Scientist: What surface does the nanobody cover on this Cetobacterium protein, which contains a dinitrogenase iron-molybdenum cofactor biosynthesis domain?
The target: MKIAIVADNNKVSQHFGKAPGFFVYDGTNKTYYESIGHGAIPKQLKELGIDFVACGGIGEGAMNNLKEMNIKAFTGLEGFCDDIANGFFKQILVTGNSGCNSHDHSHHSHHSCNCKCGK
The starting nanobody: QVQLQESGGGLVQAGGSLRLSCAASGTGSSIDQAGWYRQAPGKEREFVATIFDDDTPMYADSVKGRFTISRDNAKNTVYLQMNSLKPEDTAVYYCAVRDARSPSAFFILNYWGQGTQVTVSS

Backbone model:
Amino acid sequence: MKIAIVADNNKVSQHFGKAPGFFVYDGTNKTYYESIGHGAIPKQLKELGIDFVACGGIGEGAMNNLKEMNIKAFTGLEGFCDDIANGFFKQILVTGNSGCNSHDHSHHSHHSCNCKCGK
Amino acid sequence: QVQLQESGGGLVQAGGSLRLSCAASGTGSSIDQAGWYRQAPGKEREFVATIFDDDTPMYADSVKGRFTISRDNAKNTVYLQMNSLKPEDTAVYYCAVRDARSPSAFFILNYWGQGTQVTVSS
């Protein structure tokens, strides 16, 4: 399971089409990808096999592109990308797959744990 | 404030089916995300299924192909159709929702039901 979060630094981007890049989270790892151009992110997500993307603000054209690519967009989000990703995985995936980060319980700011797997 | 009432639980033989319902009530309530969770005795609560604002579903691997989440927005009701039930599906099933009028941040479901018991005998 993977989610992309379109980012401006460490915060979710309010401008999907102009964002400098996006983070991809798989519940354990966090990877950053630079945008390869204005309006390019939907194609980048499709090529990475990403089915879920989060952003703050998004234009109608970008939303239509995501729909055509079968990518679910979560819009209207604010705050740090790590907190959004933690909410996504904590509320949706509660199985015992926390072995790599099992000692980091829900903290409220940055939940990309650096204690176990991948750190 | 949203109030949730689950129904449809009970005792069923393995291989059988149940349909859970979760009715939401409250002045101006509007569900933009809903989910089902379950807790067996002595175990942590675990994710079962969620449905997003555009009716896109997501399932735990243990229930994929057997369970179907759906909703009826006119009734503010969320359903879980459970087929091919197994003894390991025995648990208290909780419905949870996110209210679009006062959304919690970060996919957090901020209203929870009291639970309905599902018991699957072998």
């Amino acid at each position: 399971m993977k989610i992309a979060i379109v980012a401006d630094n460490n915060k979710v981007s309010q401008h999907f089409g102009k964002a400098p890049g996006f983070f991809v989270y798989d519940g354990t790892n966090k990877t950053y990808y630079e945008s390869i151009g204005h309006g390019a992110i939907p194609k980048q997500l499709k090529e990475l096999g990403i089915d879920f993307v989060a952003c703050g603000g998004i234009g109608e054209g970008a939303m239509n592109n995501l729909k055509e690519m079968n990518i679910k967009a979560f819009t209207g989000l604010e705050g740090f990308c790590d907190d959004i990703a933690n909410g996504f995985f904590k509320q949706i995936l509660v199985t015992g797959n926390s072995g790599c980060n099992s000692h980091d319980h829900s903290h409220h700011s940055h939940h990309s744990c650096n204690c176990k797997c991948g750190k | 404030q949203v109030q949730l009432q689950e129904s449809g639980g009970g005792l069923v033989q393995a291989g059988g089916s149940l349909r859970l319902s979760c009715a939401a009530s409250g002045t101006g309530s509007s569900i933009d995300q809903a989910g089902w969770y379950r807790q067996a005795p002595g175990k942590e609560r675990e994710f079962v299924a969620t449905i997003f604002d555009d009716d896109t579903p997501m399932y735990a691997d243990s229930v994929k192909g057997r369970f179907t989440i759906s909703r009826d927005n006119a009734k503010n009701t969320v359903y879980l159709q459970m087929n091919s039930l197994k003894p390991e599906d025995t648990a208290v099933y909780y419905c949870a929702v996110r209210d679009a009028r006062s959304p919690s941040a970060f996919f957090i479901l901020n209203y929870w039901g009291q639970g309905t018991q599902v018991t699957v005998s072998s």

Colleague: It covers a largely hydrophobic patch where the target's strand residues F52, K72 and F74 meet a helical stretch bearing I84, F88, Q91 and I92. Numbering is sequential along each chain, not by an antibody scheme. All structures and binding effects here are model predictions, and experiments might disagree.

Scientist: The first candidate changes the binder's Q to I at position 33 in CDR1, and S to R at 104 in CDR3. What happens?

Colleague: Predicted binding is weaker. Neither original residue holds a steady contact. The binder repositions, I33 finds no partner, and R104 only grazes the target's T75, so little is gained. The starting design remains the template, our best so far.

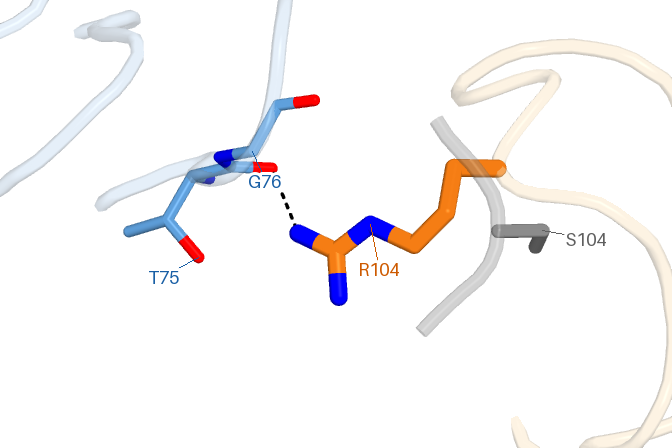
S to R at 104 beside the target's T75 and G76, with the old side chain gray, the new orange and target residues blue. Each close-up shows one of several predicted models, with close polar atoms joined by dashes; the discussion ignores those that don't recur across predictions.

Scientist: What about S to G at 30 in CDR1, with M to K at 58 in CDR2?

Colleague: That is predicted to be strongly deleterious, with no reliable placement of the binder. S30 has no regular partner, but M58 nestles among the target's M1, F52, F88 and I92. A charge probably suits that oily pocket poorly.

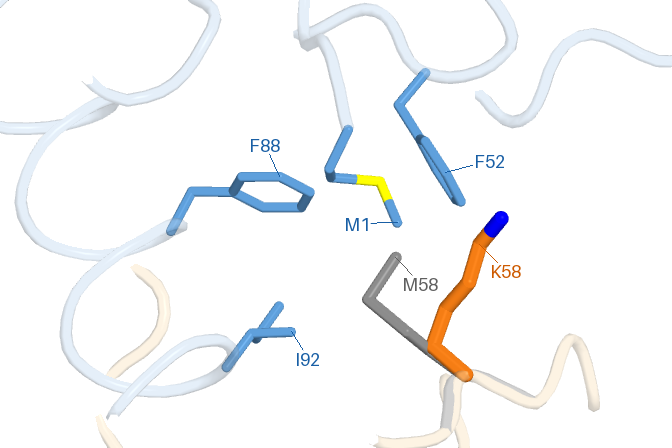
M to K at 58, overlaid on the earlier pose, with the target's M1, F52, F88 and I92.

Scientist: And D to Y at 54 in CDR2, with F to N at 106 in CDR3?

Colleague: The candidate is predicted to bind much more weakly, and its position is uncertain. The changes remove D54's salt bridge to the target's K72 and the ring lying against the target's I84. Either loss could matter.

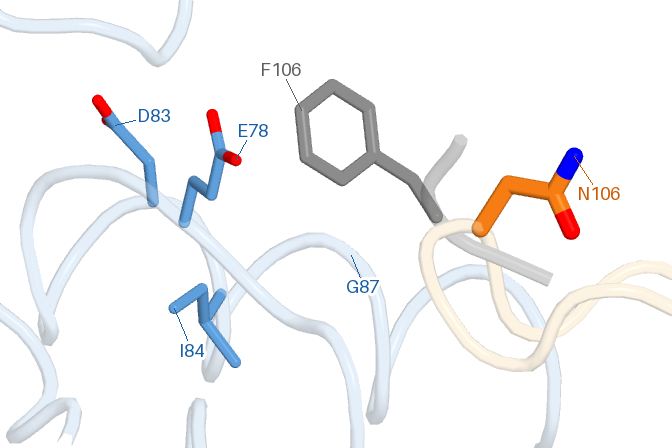
F to N at 106 near the target's E78, D83, I84 and G87.

Scientist: Suppose Q to I at 33 comes with T to I at 56 in CDR2?

Colleague: The pair is expected to reduce affinity. In the template, T56 just brushes the target's K72. The candidate has no dependable pose, so contacts cannot explain the decline.

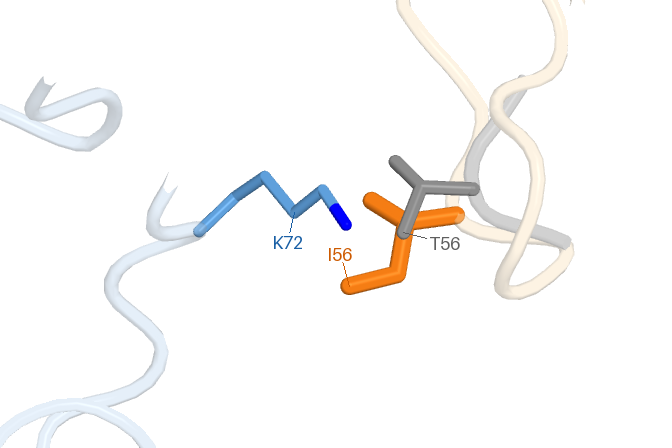
T to I at 56 beside the target's K72.

Scientist: How about D to F at 53 in CDR2, and F to D at 106?

Colleague: It is predicted to bind worse, again without a trustworthy pose. D53's salt bridge to the target's K72 goes, and an acid replaces the ring against I84. The target's nearby E78 and D83 might repel it.

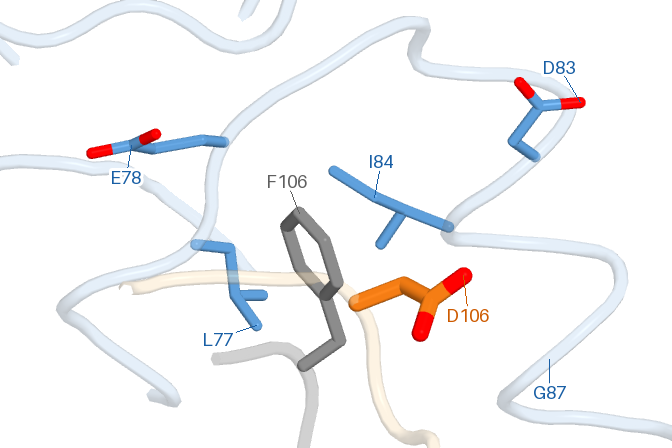
F to D at 106 near the target's L77, E78, D83 and I84.

Scientist: What does Q to I at 33 do alongside F to P at 106?

Colleague: Together they are predicted to be beneficial, and this becomes the template. The binder resettles: the previously idle position 33 meets the target's I92, position 106 trades I84 for L77, and the binder's M58 reaches L93. These nonpolar contacts may explain the gain, though I33 also appears in weaker candidates and cannot claim it alone.

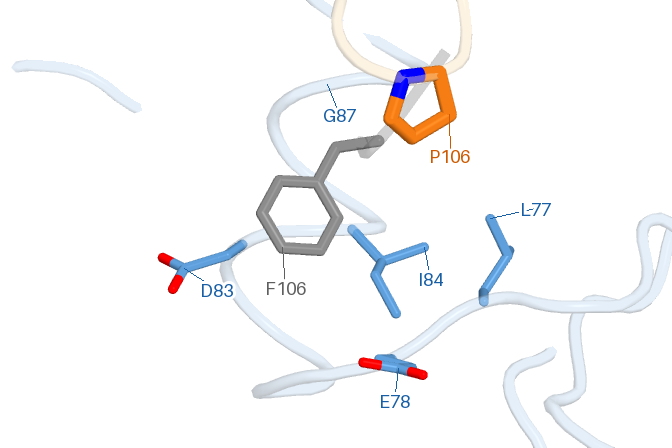
F to P at 106 near the target's L77 and I84.

Scientist: From there, T to I at 56 and P to T at 57?

Colleague: Predicted binding weakens. Isoleucine rests against the target's K72 just as threonine does, while position 57 loses its faint touch on the target's F52. Removing proline may also loosen CDR2.

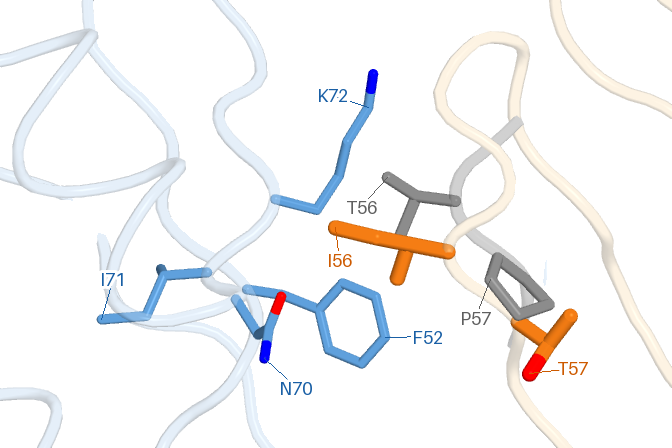
T to I at 56 and P to T at 57 near the target's F52 and K72.

Scientist: And the binder's F to V at 52 in CDR2, with I to V at 108 in CDR3?

Colleague: Expected affinity falls sharply, and no convincing pose emerges. The binder's F52 spans the target's F52, K72 and F74, a reach valine probably cannot match. I108, against the target's Q91, shrinks less drastically.

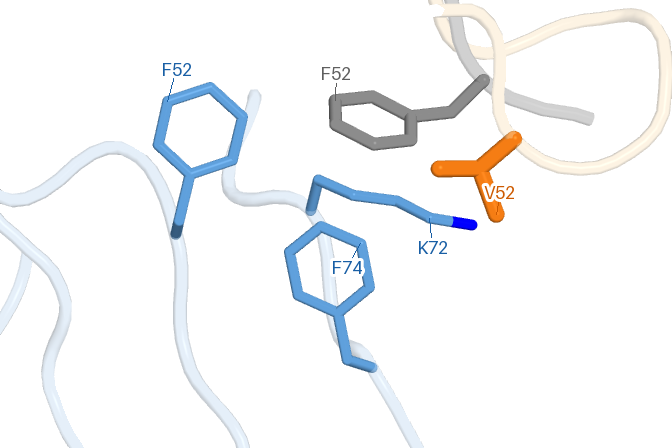
F to V at 52 facing the target's F52, K72 and F74.

Scientist: What about M to F at 58, with P back to F at 106?

Colleague: This is predicted to bind far worse, with its placement unresolved. Flexible M58 fits among the target's M1, F52, F88 and L93, where a rigid ring may not. The reversion also removes the proline that touches L77.

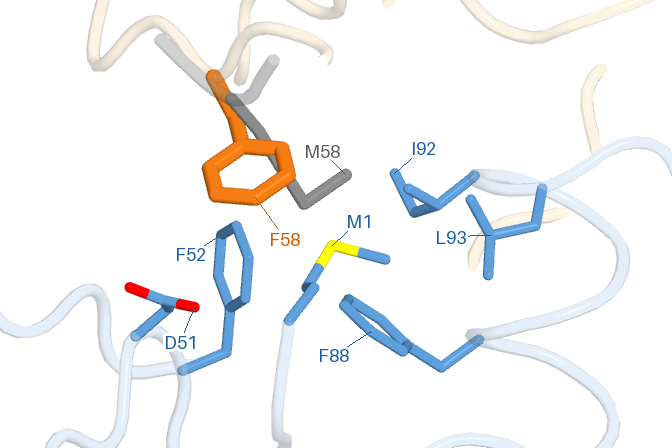
M to F at 58 near the target's M1, F52, F88 and L93.

Scientist: Now A to S at 105 in CDR3, with I to V at 108?

Colleague: The candidate is predicted to bind more tightly, so both changes enter the template. Position 105 still has no steady partner, and valine keeps isoleucine's contact with the target's Q91, so the contacts leave the gain unexplained. Tolerance of V108 does point to position 52 as the likelier cause of the earlier drop.

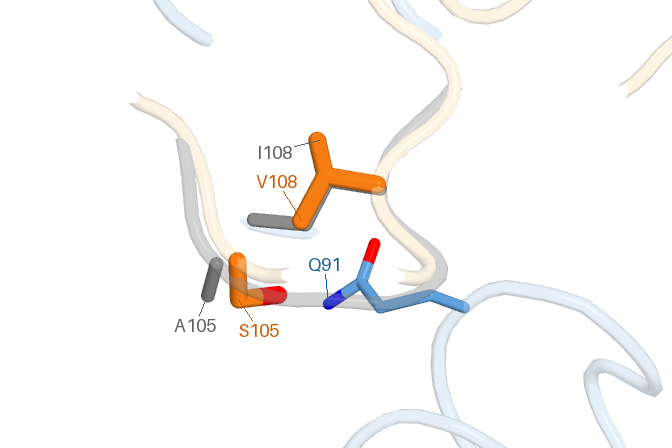
I to V at 108 and A to S at 105 near the target's Q91, with the old binder overlaid on the new pose.

Scientist: What follows from D to G at 54 and T to Y at 56?

Colleague: Predicted binding is stronger, making this the template. Where threonine meets only the target's K72, tyrosine lies along N70, I71 and K72. The binder adjusts, and both D54 and D53 give up their salt bridges to K72, with D53 forming a backbone hydrogen bond to it instead. Broader packing, perhaps helped by glycine's flexibility, seems to outweigh the lost charge pairs.

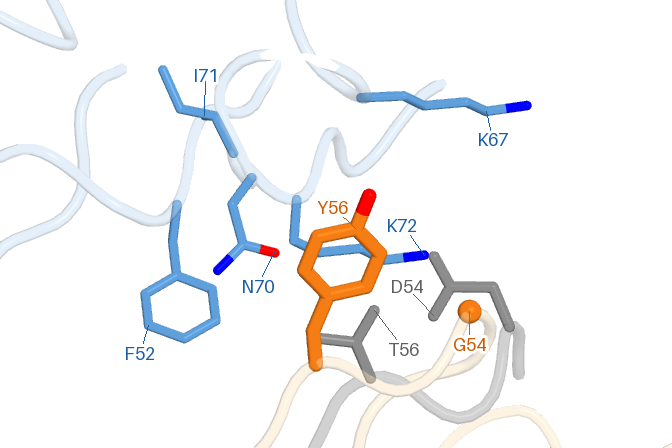
T to Y at 56 and D to G at 54 near the target's N70, I71 and K72.

Scientist: Then Y to I at 56, with M to K at 58?

Colleague: They are expected to reduce affinity greatly. I56 only skims the target's N70, and K58 keeps just the target's F52 from methionine's pocket. As the binder moves, D53 loses its hydrogen bond. The binder's F107 gains I84 and Q91, apparently too little compensation.

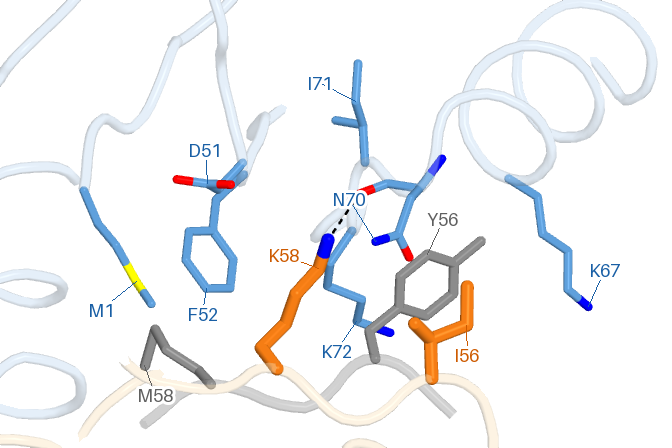
M to K at 58 and Y to I at 56 near the target's M1, F52, N70 and K72.

Scientist: And G back to D at 54, with M to K at 58?

Colleague: Predicted binding is much weaker. D54 recovers its salt bridge to the target's K72, and K58 hydrogen-bonds to the backbone of D51 and N70. But in this altered pose, position 58 loses M1, F88 and L93, and D53's hydrogen bond goes. The polar gains seem a poor substitute.

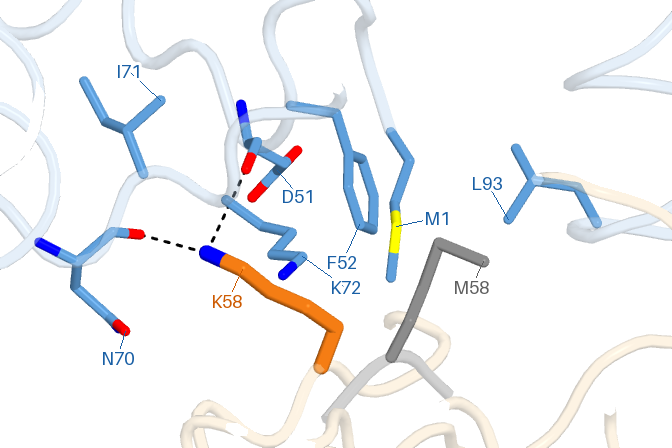
M to K at 58 near the target's D51, F52 and N70.

Scientist: How does D to Y at 53 fare with V to G at 108?

Colleague: The combination is predicted to be highly deleterious. Y53 loses aspartate's backbone bond to the target's K72, and G108 swaps packing against Q91 for a backbone hydrogen bond. CDR3 gains contacts as the binder shifts, but its Y56 leaves N70 and I71, and its F52 leaves K72, suggesting CDR2 is unseated.

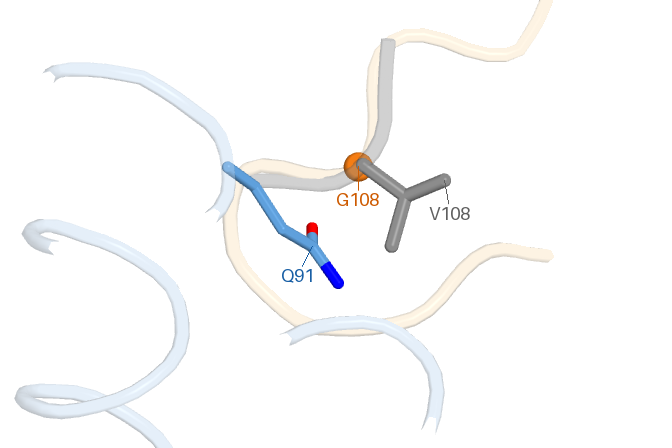
V to G at 108 beside the target's Q91.

Scientist: What about P to T at 57 with M to K at 58?

Colleague: It is predicted to bind far more weakly. T57 loses proline's light contact with the target's F52, and K58 retains only M1 from the pocket. The displaced binder gains contacts elsewhere, but its P106 leaves L77. Every K58 candidate has fared badly, which implicates lysine, though it never comes alone.

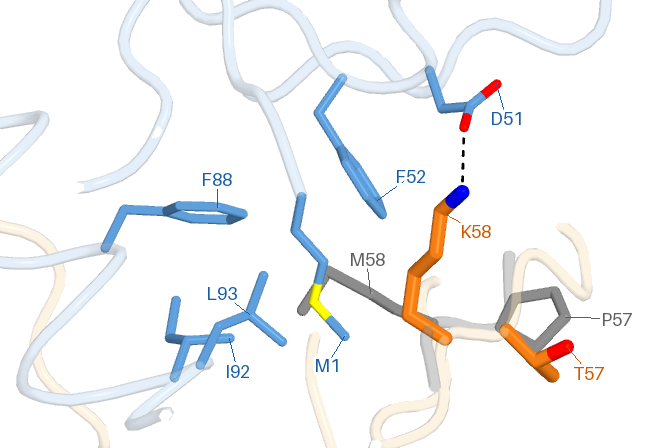
M to K at 58 and P to T at 57 near the target's M1, F52 and F88.

Scientist: And P to V at 57, with F to M at 107 in CDR3?

Colleague: Expected affinity drops steeply. V57 has no steady contact. F107 sits against the target's F74, G87, F88 and I92; methionine loses G87 but adds L77 and I84. The binder moves, however, breaking D53's hydrogen bond and parting M58 from F88. The ring's shape, the proline's stiffness, or both may hold the pose.

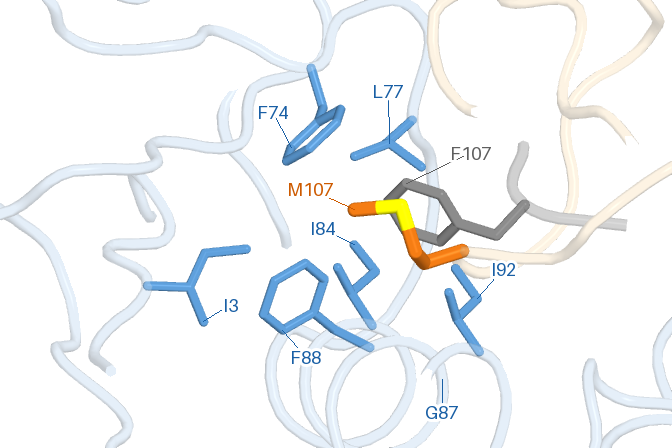
F to M at 107 among the target's F74, L77, I84, F88 and I92.

Scientist: What of Y to R at 56, with F to P at 107?

Colleague: That is predicted to bind much worse. R56 forms a salt bridge with the target's D51 and a hydrogen bond to N70's backbone, but loses I71. P107 reaches L77 and I84 while abandoning F74, G87 and I92. D53's bond and M58's contact with F88 vanish again, so these new contacts probably cannot replace the aromatic rings.

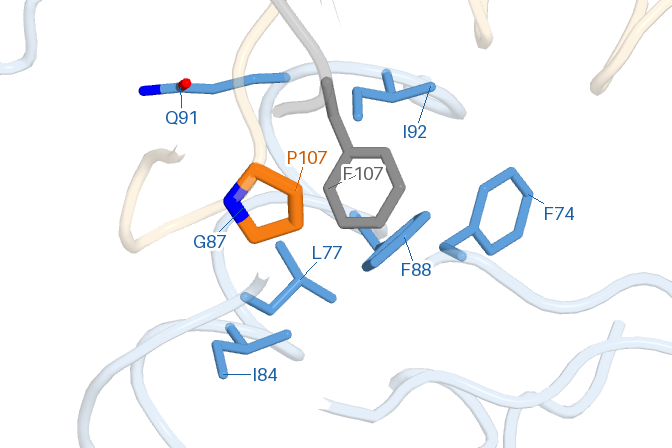
F to P at 107 near the target's F74, L77, I84 and F88.

Scientist: Which design comes out best overall?

Colleague: The template carrying I33, G54, Y56, S105, P106 and V108. It is predicted to bind far better than the start, with a confidently modelled interface.
Its sequence: QVQLQESGGGLVQAGGSLRLSCAASGTGSSIDIAGWYRQAPGKEREFVATIFDGDYPMYADSVKGRFTISRDNAKNTVYLQMNSLKPEDTAVYYCAVRDARSPSSPFVLNYWGQGTQVTVSS

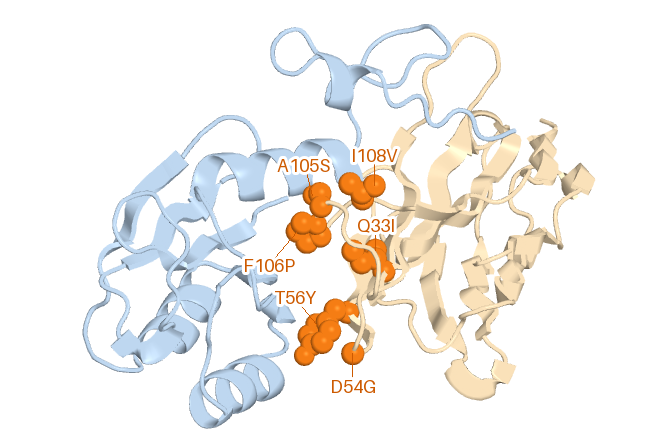
The final complex, with the target pale blue, the binder pale orange and side chains that differ from the start as orange spheres.

Scientist: So what does this target want from a binder?

Colleague: The predictions favor close, mostly nonpolar packing, though paired changes leave individual credit uncertain. They favor aromatic rings at binder positions 52 and 107, flanking the target's F74 and I92, and flexible methionine at 58 in the pocket of M1, F52, F88 and L93. Along the target's N70 to K72, they prefer tyrosine at 56, accompanied by D53, G54 and P57. Compact nonpolar residues complete the fit: I33 against I92, P106 against L77 and V108 against Q91. They disfavor lysine or a ring at 58, shrinking 52 or 107, aromatics at 53, and trading hydrophobic packing for salt bridges.